Design review: a minibinder against a Lactobacillaceae N-acetyltransferase domain

A methionine on a β-strand, with two isoleucines nearby, marks this site on an N-acetyltransferase domain-containing protein from Lactobacillaceae. Beside that hydrophobic patch, loops contribute two tyrosines and a pair of acidic residues. The structures and binding effects described here were all computed, not measured.

Target sequence: MKEYGPIHDVLLLKNLSTKGFTSGFDWQFELRERQVIGLKNDGQLAGLISFEHSEDYTHVGLIEVAKSFRLKGCGAILLSLVMREAIRRPHDGGYVNLRTKTNGVQLFYLHMGAMWIAQTMIFTPDVSQKNVDKYLAKGWNL

Starting binder, 69 residues: SHGVKVKDVHRVAAELYNKADPDVLGEVFLLVMDIVKNGSKVSEVKLHQGAKDPKSRAVAKRFLQLLNQ

Co-folded model of the target and the binder:
């Protein structure tokens, strides 16, 4: 069963390296600082994204897809879930930003329709809505 | 309240995206974001103090014009 939702219990974020989360991110600390959404496939954690709302935009903190679930669209679904949260806020209107590395991940954000300005990827409301329509309209179906 | 908001900076950056030199737009974007995040007014004086060359000043001036629309 494929599902996604907020993660509130820090214990669900234990031992992530044994579950394919190998980027070295401290997701337990991240949950204390930001909201976290997880993707699960048959009870197995497939991906994680963190975000925080500011007054008039939403910022993505961390995004990680477990090794065995990479290249299966999980990143696009995770990012689209945050875009949907941003669209639901009256002041953001669907503006989402993040700081990008230049290790290749920037190509993923560009494919999602980001503008790459300095070290920042910016998703406009129209782009956010297009991603939500594309990746979330039929749910999490691989 | 009544100052420039981050989403206004994003909107104007989107308008200038692919219309300005990307390195110059990046420099101006960071300058404007710094002013906004510090709670300061985005003004010609502040932009002139931060933009060091004619290309950056031209893009900064255009950025300010679009922020005021």
């Amino acid at each position: 069963m494929k599902e996604y939702g907020p993660i509130h219990d820090v214990l669900l974020l234990k031992n992530l390296s044994t579950k394919g989360f190998t980027s070295g991110f401290d997701w337990q600390f991240e949950l204390r600082e930001r909201q976290v959404i997880g993707l699960k496939n048959d009870g197995q954690l497939a991906g994680l994204i963190s975000f925080e709302h500011s007054e008039d935009y939403t910022h993505v903190g961390l995004i990680e897809v477990a090794k065995s679930f990479r290249l299966k669209g999980c990143g696009a679904i995770l990012l689209s879930l945050v875009m949907r949260e941003a669209i639901r806020r009256p002041h953001d209107g669907g503006y989402v930003n993040l700081r990008t590395k230049t290790n290749g991940v920037q190509l993923f954000y560009l494919h999602m329709g980001a503008m790459w300005i300095a070290q920042t990827m910016i998703f406009t409301p129209d782009v956010s809505q297009k991603n939500v329509d594309k990746y979330l309209a039929k749910g999490w179906n691989l | 309240s009544h100052g420039v908001k981050v989403k206004d900076v994003h909107r104007v950056a989107a308008e200038l995206y692919n219309k300005a030199d990307p390195d110059v737009l990046g420099e101006v974007f960071l300058l404007v974001m710094d002013i906004v995040k510090n709670g300061s007014k985005v003004s010609e004086v502040k932009l002139h103090q931060g933009a060091k060359d004619p290309k950056s000043r031209a893009v900064a001036k255009r950025f300010l014009q679009l922020l005021n629309q």

In the starting model, the binder's first helix and the residues on either side of it ran from target D56 and Y57, past Y95 and N97, to M115 and W116. Its second helix lay against target I117, A118 and I122. Every mutation below was made in the binder, on the running best at the time.

Mutant 1 combined A14L and F29M. A14, in the first helix, had rested on target M115, and F29, in the second, on target I117 and I122. The predicted affinity trailed that of the running best, still the starting design, and both mutations were dropped. The mutant could not be placed reliably on the target. Leucine may have crowded the methionine, or a flexible chain may have covered the isoleucines less well than a ring; the pair could not separate these possibilities.

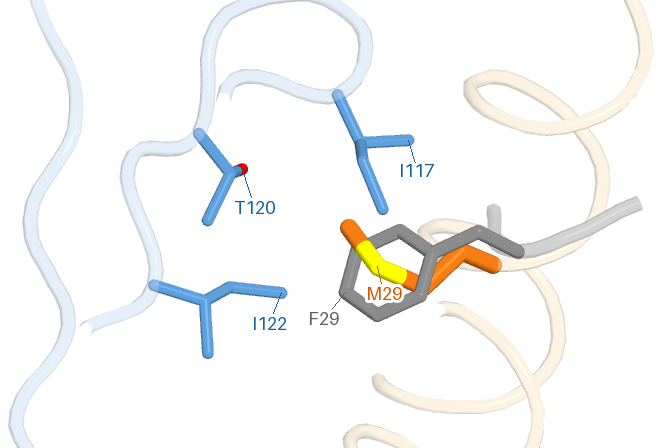
F29M beside target I117, T120 and I122, with the old side chain in gray, the new one in orange and target residues in blue. In every panel, a dashed line is a polar contact in that particular model; the description keeps to bonds found in a majority of the models.

Mutant 2 carried F29K alone, replacing the ring that lay across target I117 and I122. The predicted effect was unfavorable for binding, and F29 stayed. No dependable pose emerged. Two isoleucines offer nothing to compensate a charged amine, so lysine probably gave up hydrophobic contact for no return.

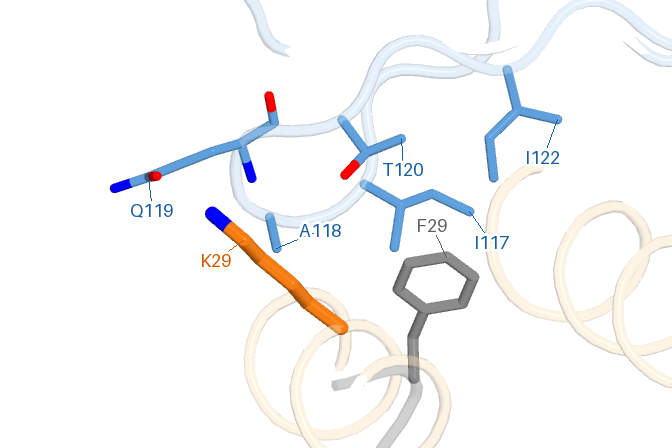
F29K, laid onto the earlier design's pose, near target I117, A118 and I122.

Mutant 3 carried Y17Q, in the loop after the first helix. The tyrosine had leaned on target M115 and I117 and hydrogen-bonded to the backbone of target W116. Judged against the running best, the modelled hold on the target was looser, and the mutation was discarded. The binding pose became uncertain. Glutamine can form hydrogen bonds, but it is shorter and presumably could not replace the broad nonpolar face of the ring.

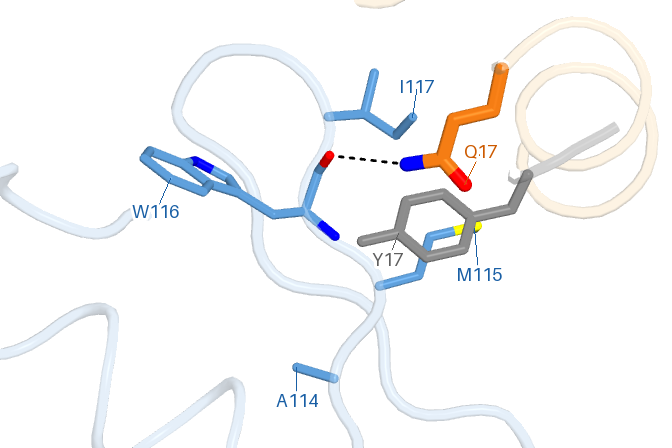
Y17Q beside target M115, W116 and I117.

Mutant 4 changed two residues in the second helix, P22K and G26A. P22 had made no lasting contact, and G26 had only grazed target I117 and A118. Introducing the pair increased the predicted affinity, and this became the running best. A26 now sat against target A118, while K22 had no consistent partner. The added methyl may have filled a small gap, and alanine also favors a helix more than glycine does, but the gain could not be assigned to either mutation alone.

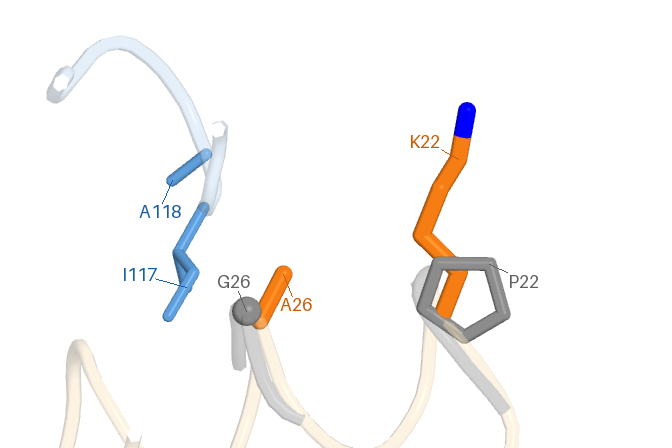
G26A and P22K, with target I117 and A118.

Mutant 5 carried D21G, at a loop position with no persistent target contact. With this change the complex was predicted to stay about as stable as before, and the running best kept its aspartate. Glycine found no partner either, consistent with a position that contributed little to the interface.

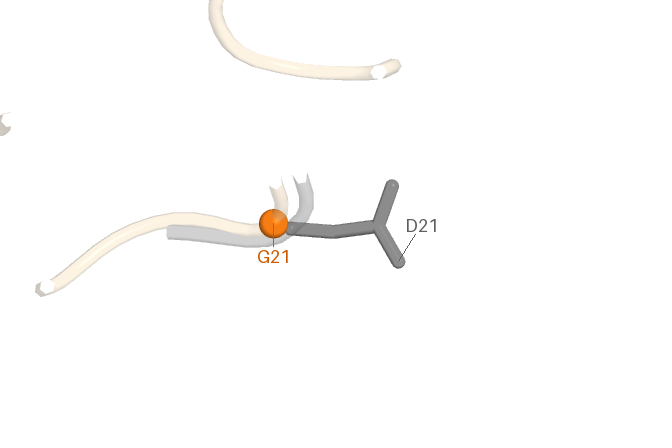
D21G, with no target residue close enough to be drawn.

Mutant 6 put R11E and A14E into the first helix. R11 had brushed target Y95, and A14 had rested on target M115. The computed affinity fell far behind that of the running best, and neither mutation was kept. The model gave no trustworthy arrangement of the two chains. Pressing a larger, charged side chain against the methionine was a plausible cause, although the charge reversal at position 11 may also have contributed.

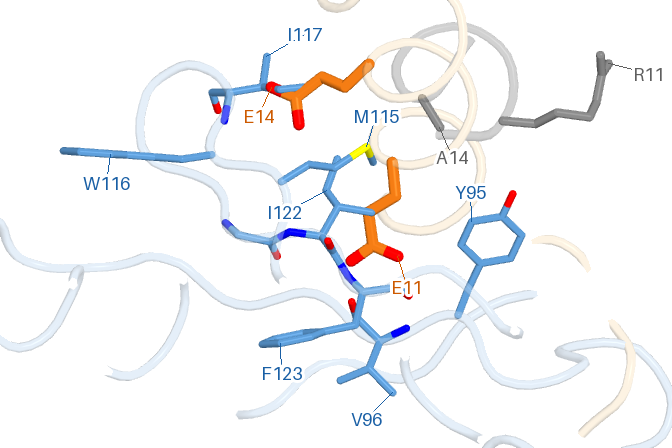
A14E and R11E, laid onto the earlier design's pose, near target Y95, M115, I117 and I122.

Mutant 7 combined R11K and S43A. R11 had made only glancing contact with target Y95, and S43, in the third helix, had no regular contact with the target. The predicted effect was favorable for binding, and both mutations passed into the running best. K11 still only skimmed Y95, A43 remained without a partner, and binder H10 lost its contact with target Y57. The contacts did not explain the gain.

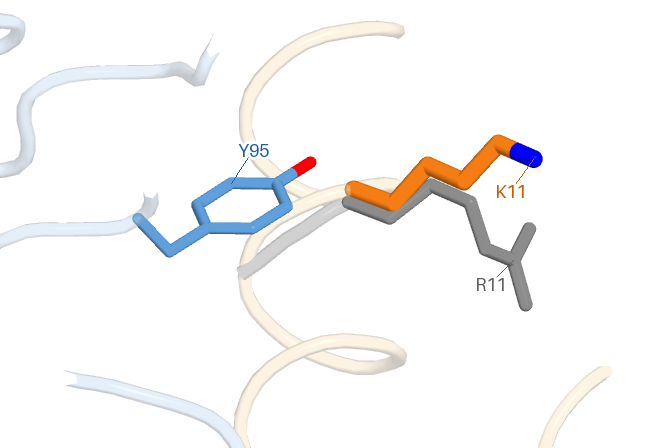
R11K beside target Y95.

Mutant 8 combined V6A and K22Q. V6, in the first helix, had nestled against target Y57 and hydrogen-bonded through the backbone with target D56; K22 by now lightly touched target W116. The mutant's predicted hold was far looser than that of the running best, and it was set aside. Its position on the target was unresolved. Trimming valine to alanine probably removed support from Y57, but the share due to K22Q was unknown.

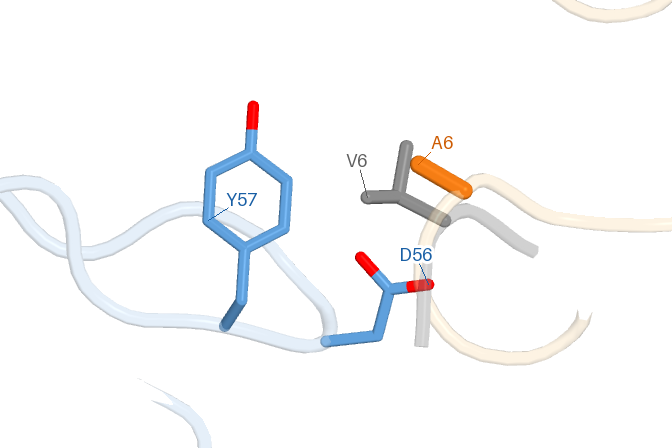
V6A beside target D56 and Y57.

Mutant 9 carried A14L by itself, where the alanine methyl had met target M115. Introducing it greatly decreased the predicted affinity, and A14 stayed. No reliable pose was found. With the mutation isolated, the likeliest reading was that the helix passed too close to M115 to accommodate leucine, however well hydrophobic chemistry suited that surface.

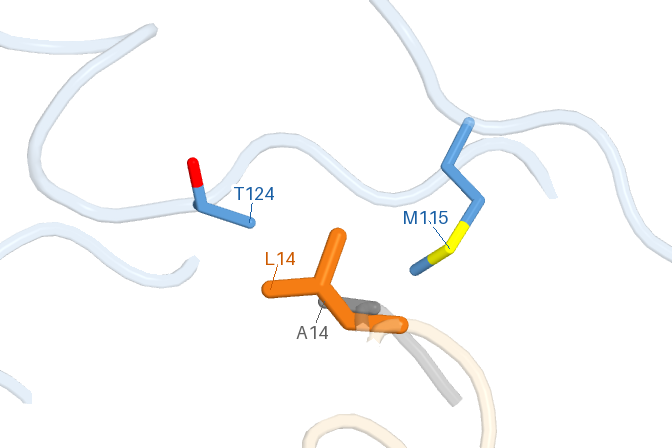
A14L beside target M115 and T124.

Mutant 10 carried Y17M, replacing the tyrosine that covered target M115 and I117 and bonded to the W116 backbone. Owing to this mutation, the modelled complex weakened sharply, and Y17 was retained. The binder had no well-defined placement. Since polar glutamine and nonpolar methionine had both lost ground, the position appeared to need what tyrosine combines: a flat, rigid ring and a hydrogen-bonding tip.

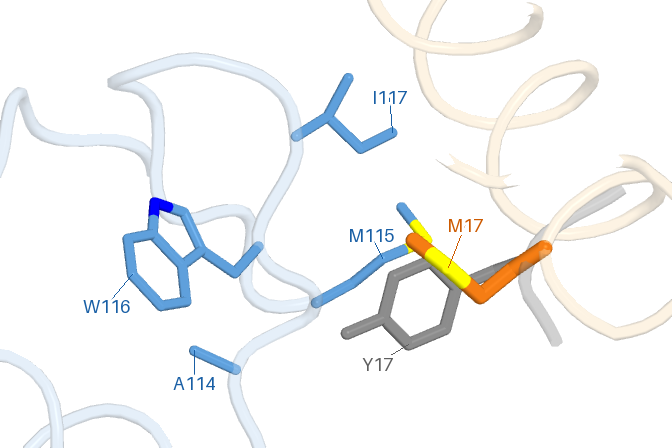
Y17M beside target M115, W116 and I117.

Mutant 11 combined K11Q and L30Y. K11 had lain at the edge of target Y95, and L30, in the second helix, against target A118. The expected affinity trailed that of the running best, and the pair was dropped. Yet Q11 formed a hydrogen bond with Y95, while Y30 kept the A118 contact and bonded to the backbone of target I117 and to both backbone and side chain of target T120. These contacts did not account for the loss. The new bonds may simply have failed to repay the cost of taking polar groups out of water.

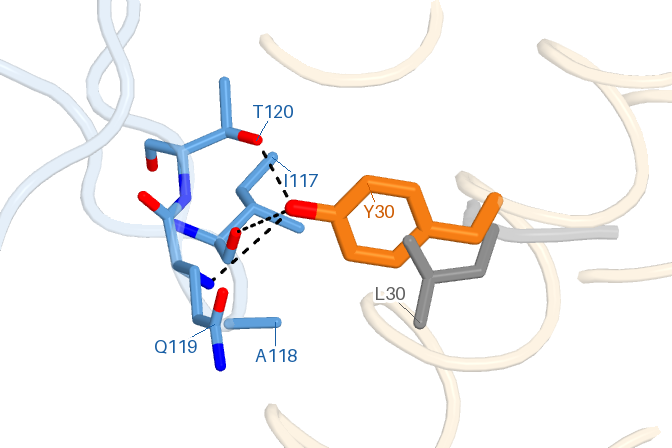
L30Y beside target I117, A118 and T120.

Mutant 12 combined K11R, a return to the starting residue, with F29L. K11 had just reached target Y95, and F29 had spanned target I117 and I122. The predicted effect was strongly unfavorable for binding, and neither change was adopted. The docking was uncertain. Arginine had been compatible with a defined pose earlier, so suspicion fell more on the loss of the ring, though leucine was not tested alone.

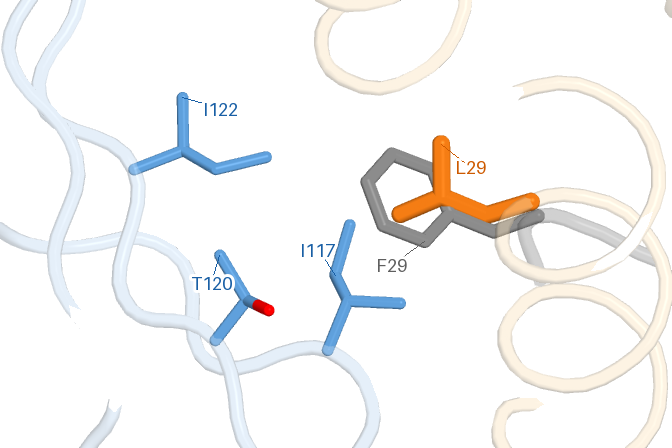
F29L beside target I117, T120 and I122.

Mutant 13 combined K5D with the reversion A26G. K5, in the loop before the first helix, had formed a salt bridge with target E55 and lain against target D56; A26 had rested on target A118. Against the running best, the computed hold was much looser, and K5 and A26 were kept. D5 still touched D56, but it lost the salt bridge and brought like charges together, while G26 only grazed target I117 and A118. Repulsion and poorer packing were both plausible contributors.

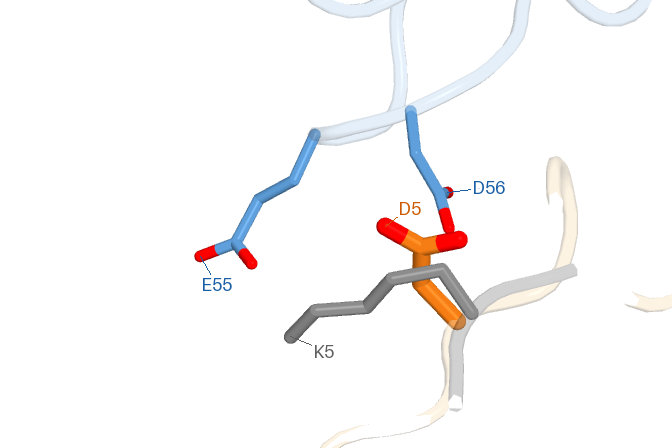
K5D beside target E55 and D56.

Mutant 14 put L30M and K37T into the second helix. L30 had sat against target A118, and K37 had made slight contact with target Y57. Introducing them lowered the predicted affinity substantially, and both were discarded. No convincing pose remained to inspect. Methionine is more flexible than leucine, and threonine is shorter than lysine and less suited to a helix, so either could have been responsible.

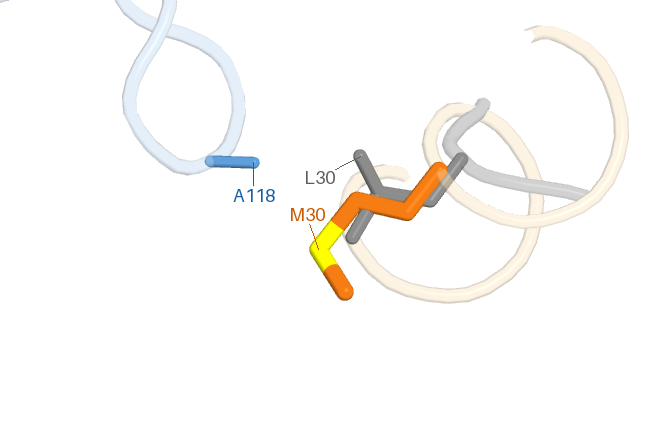
L30M beside target A118.

Mutant 15 carried A14V, again at the alanine facing target M115. The complex was predicted to weaken as a result, and alanine stayed. V14 kept the M115 contact and also reached target T124, while binder K11 settled onto target Y95. The extra contacts brought no benefit. The smaller loss than with leucine alone was consistent with a tight space, and valine's branching may also have strained the helix.

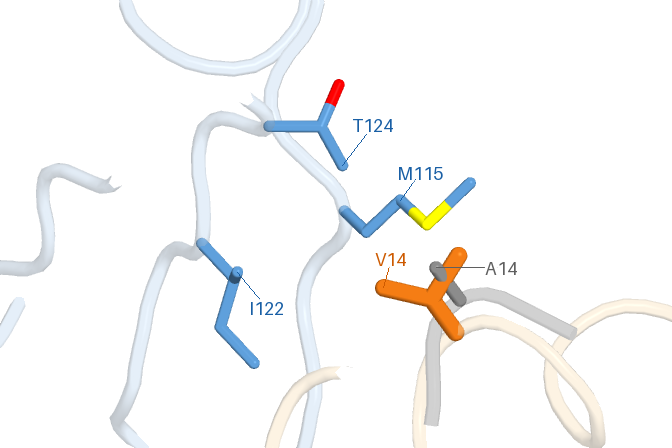
A14V beside target M115, I122 and T124.

Mutant 16 carried H10Y, in the first helix. The histidine had lain against target Y95, N97 and I122, though it no longer showed the Y57 contact or the hydrogen bond to N97 seen at the start. The predicted affinity far exceeded that of the running best, and the mutant took its place. Y10 touched target Y57, Y95, N97 and I122 and hydrogen-bonded to N97. The larger ring probably filled this partly aromatic hollow better while still offering a polar partner to the asparagine.

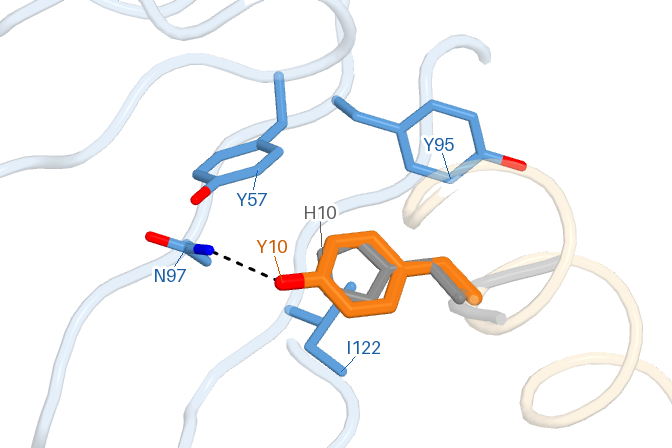
H10Y among target Y57, Y95, N97 and I122.

Mutant 17 carried V6L, at the valine that rested on target Y57 and made a backbone hydrogen bond with target D56. The computed effect was unfavorable for binding, and V6 was retained. L6 preserved both interactions, but binder Y10 no longer lay snugly against target N97. The longer side chain may have nudged the helix enough to disturb its neighbor one turn along.

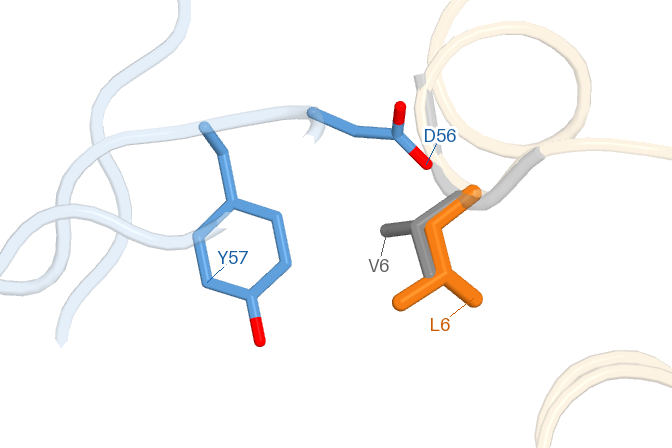
V6L beside target D56 and Y57.

The best design overall was mutant 16, which carried H10Y, R11K, P22K, G26A and S43A. It was predicted to bind far better than the starting design, with a confidently modelled interface.

Final binder: SHGVKVKDVYKVAAELYNKADKDVLAEVFLLVMDIVKNGSKVAEVKLHQGAKDPKSRAVAKRFLQLLNQ

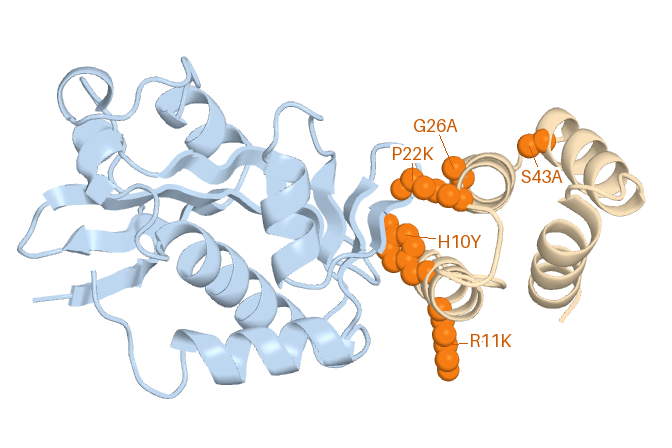
The whole final complex, with the target in pale blue, the binder in pale orange and the side chains that differ from the start as orange spheres.

The predictions favored a binder with three aromatic anchors. Tyrosine at position 10, the clearest single gain, sat among target Y57, Y95, N97 and I122. Tyrosine at 17 covered target M115 and I117 and bonded to the W116 backbone, and phenylalanine at 29 spanned target I117 and I122. Around these anchors, close fit mattered: alanine at 14 facing target M115, and valine at 6 against target Y57. Alanine at 26 and leucine at 30 suited target A118, although both were tested only in paired changes, and binder L25 added contact with target I117.

At the polar margins, the final model paired binder K5 with target E55 and held target D56 through backbone hydrogen bonds from binder V6 and K7. Binder K22 bonded to the target W116 backbone and K37 to target Y57, but none of these lysines was tested alone. The predictions argued against enlarging position 14 or 6, replacing the ring at 17 or 29 with a nonaromatic side chain, and putting charge on the hydrophobic patch; more tentatively, they disfavored an acid beside target E55 and D56. Added contacts or hydrogen bonds did not by themselves improve predicted binding.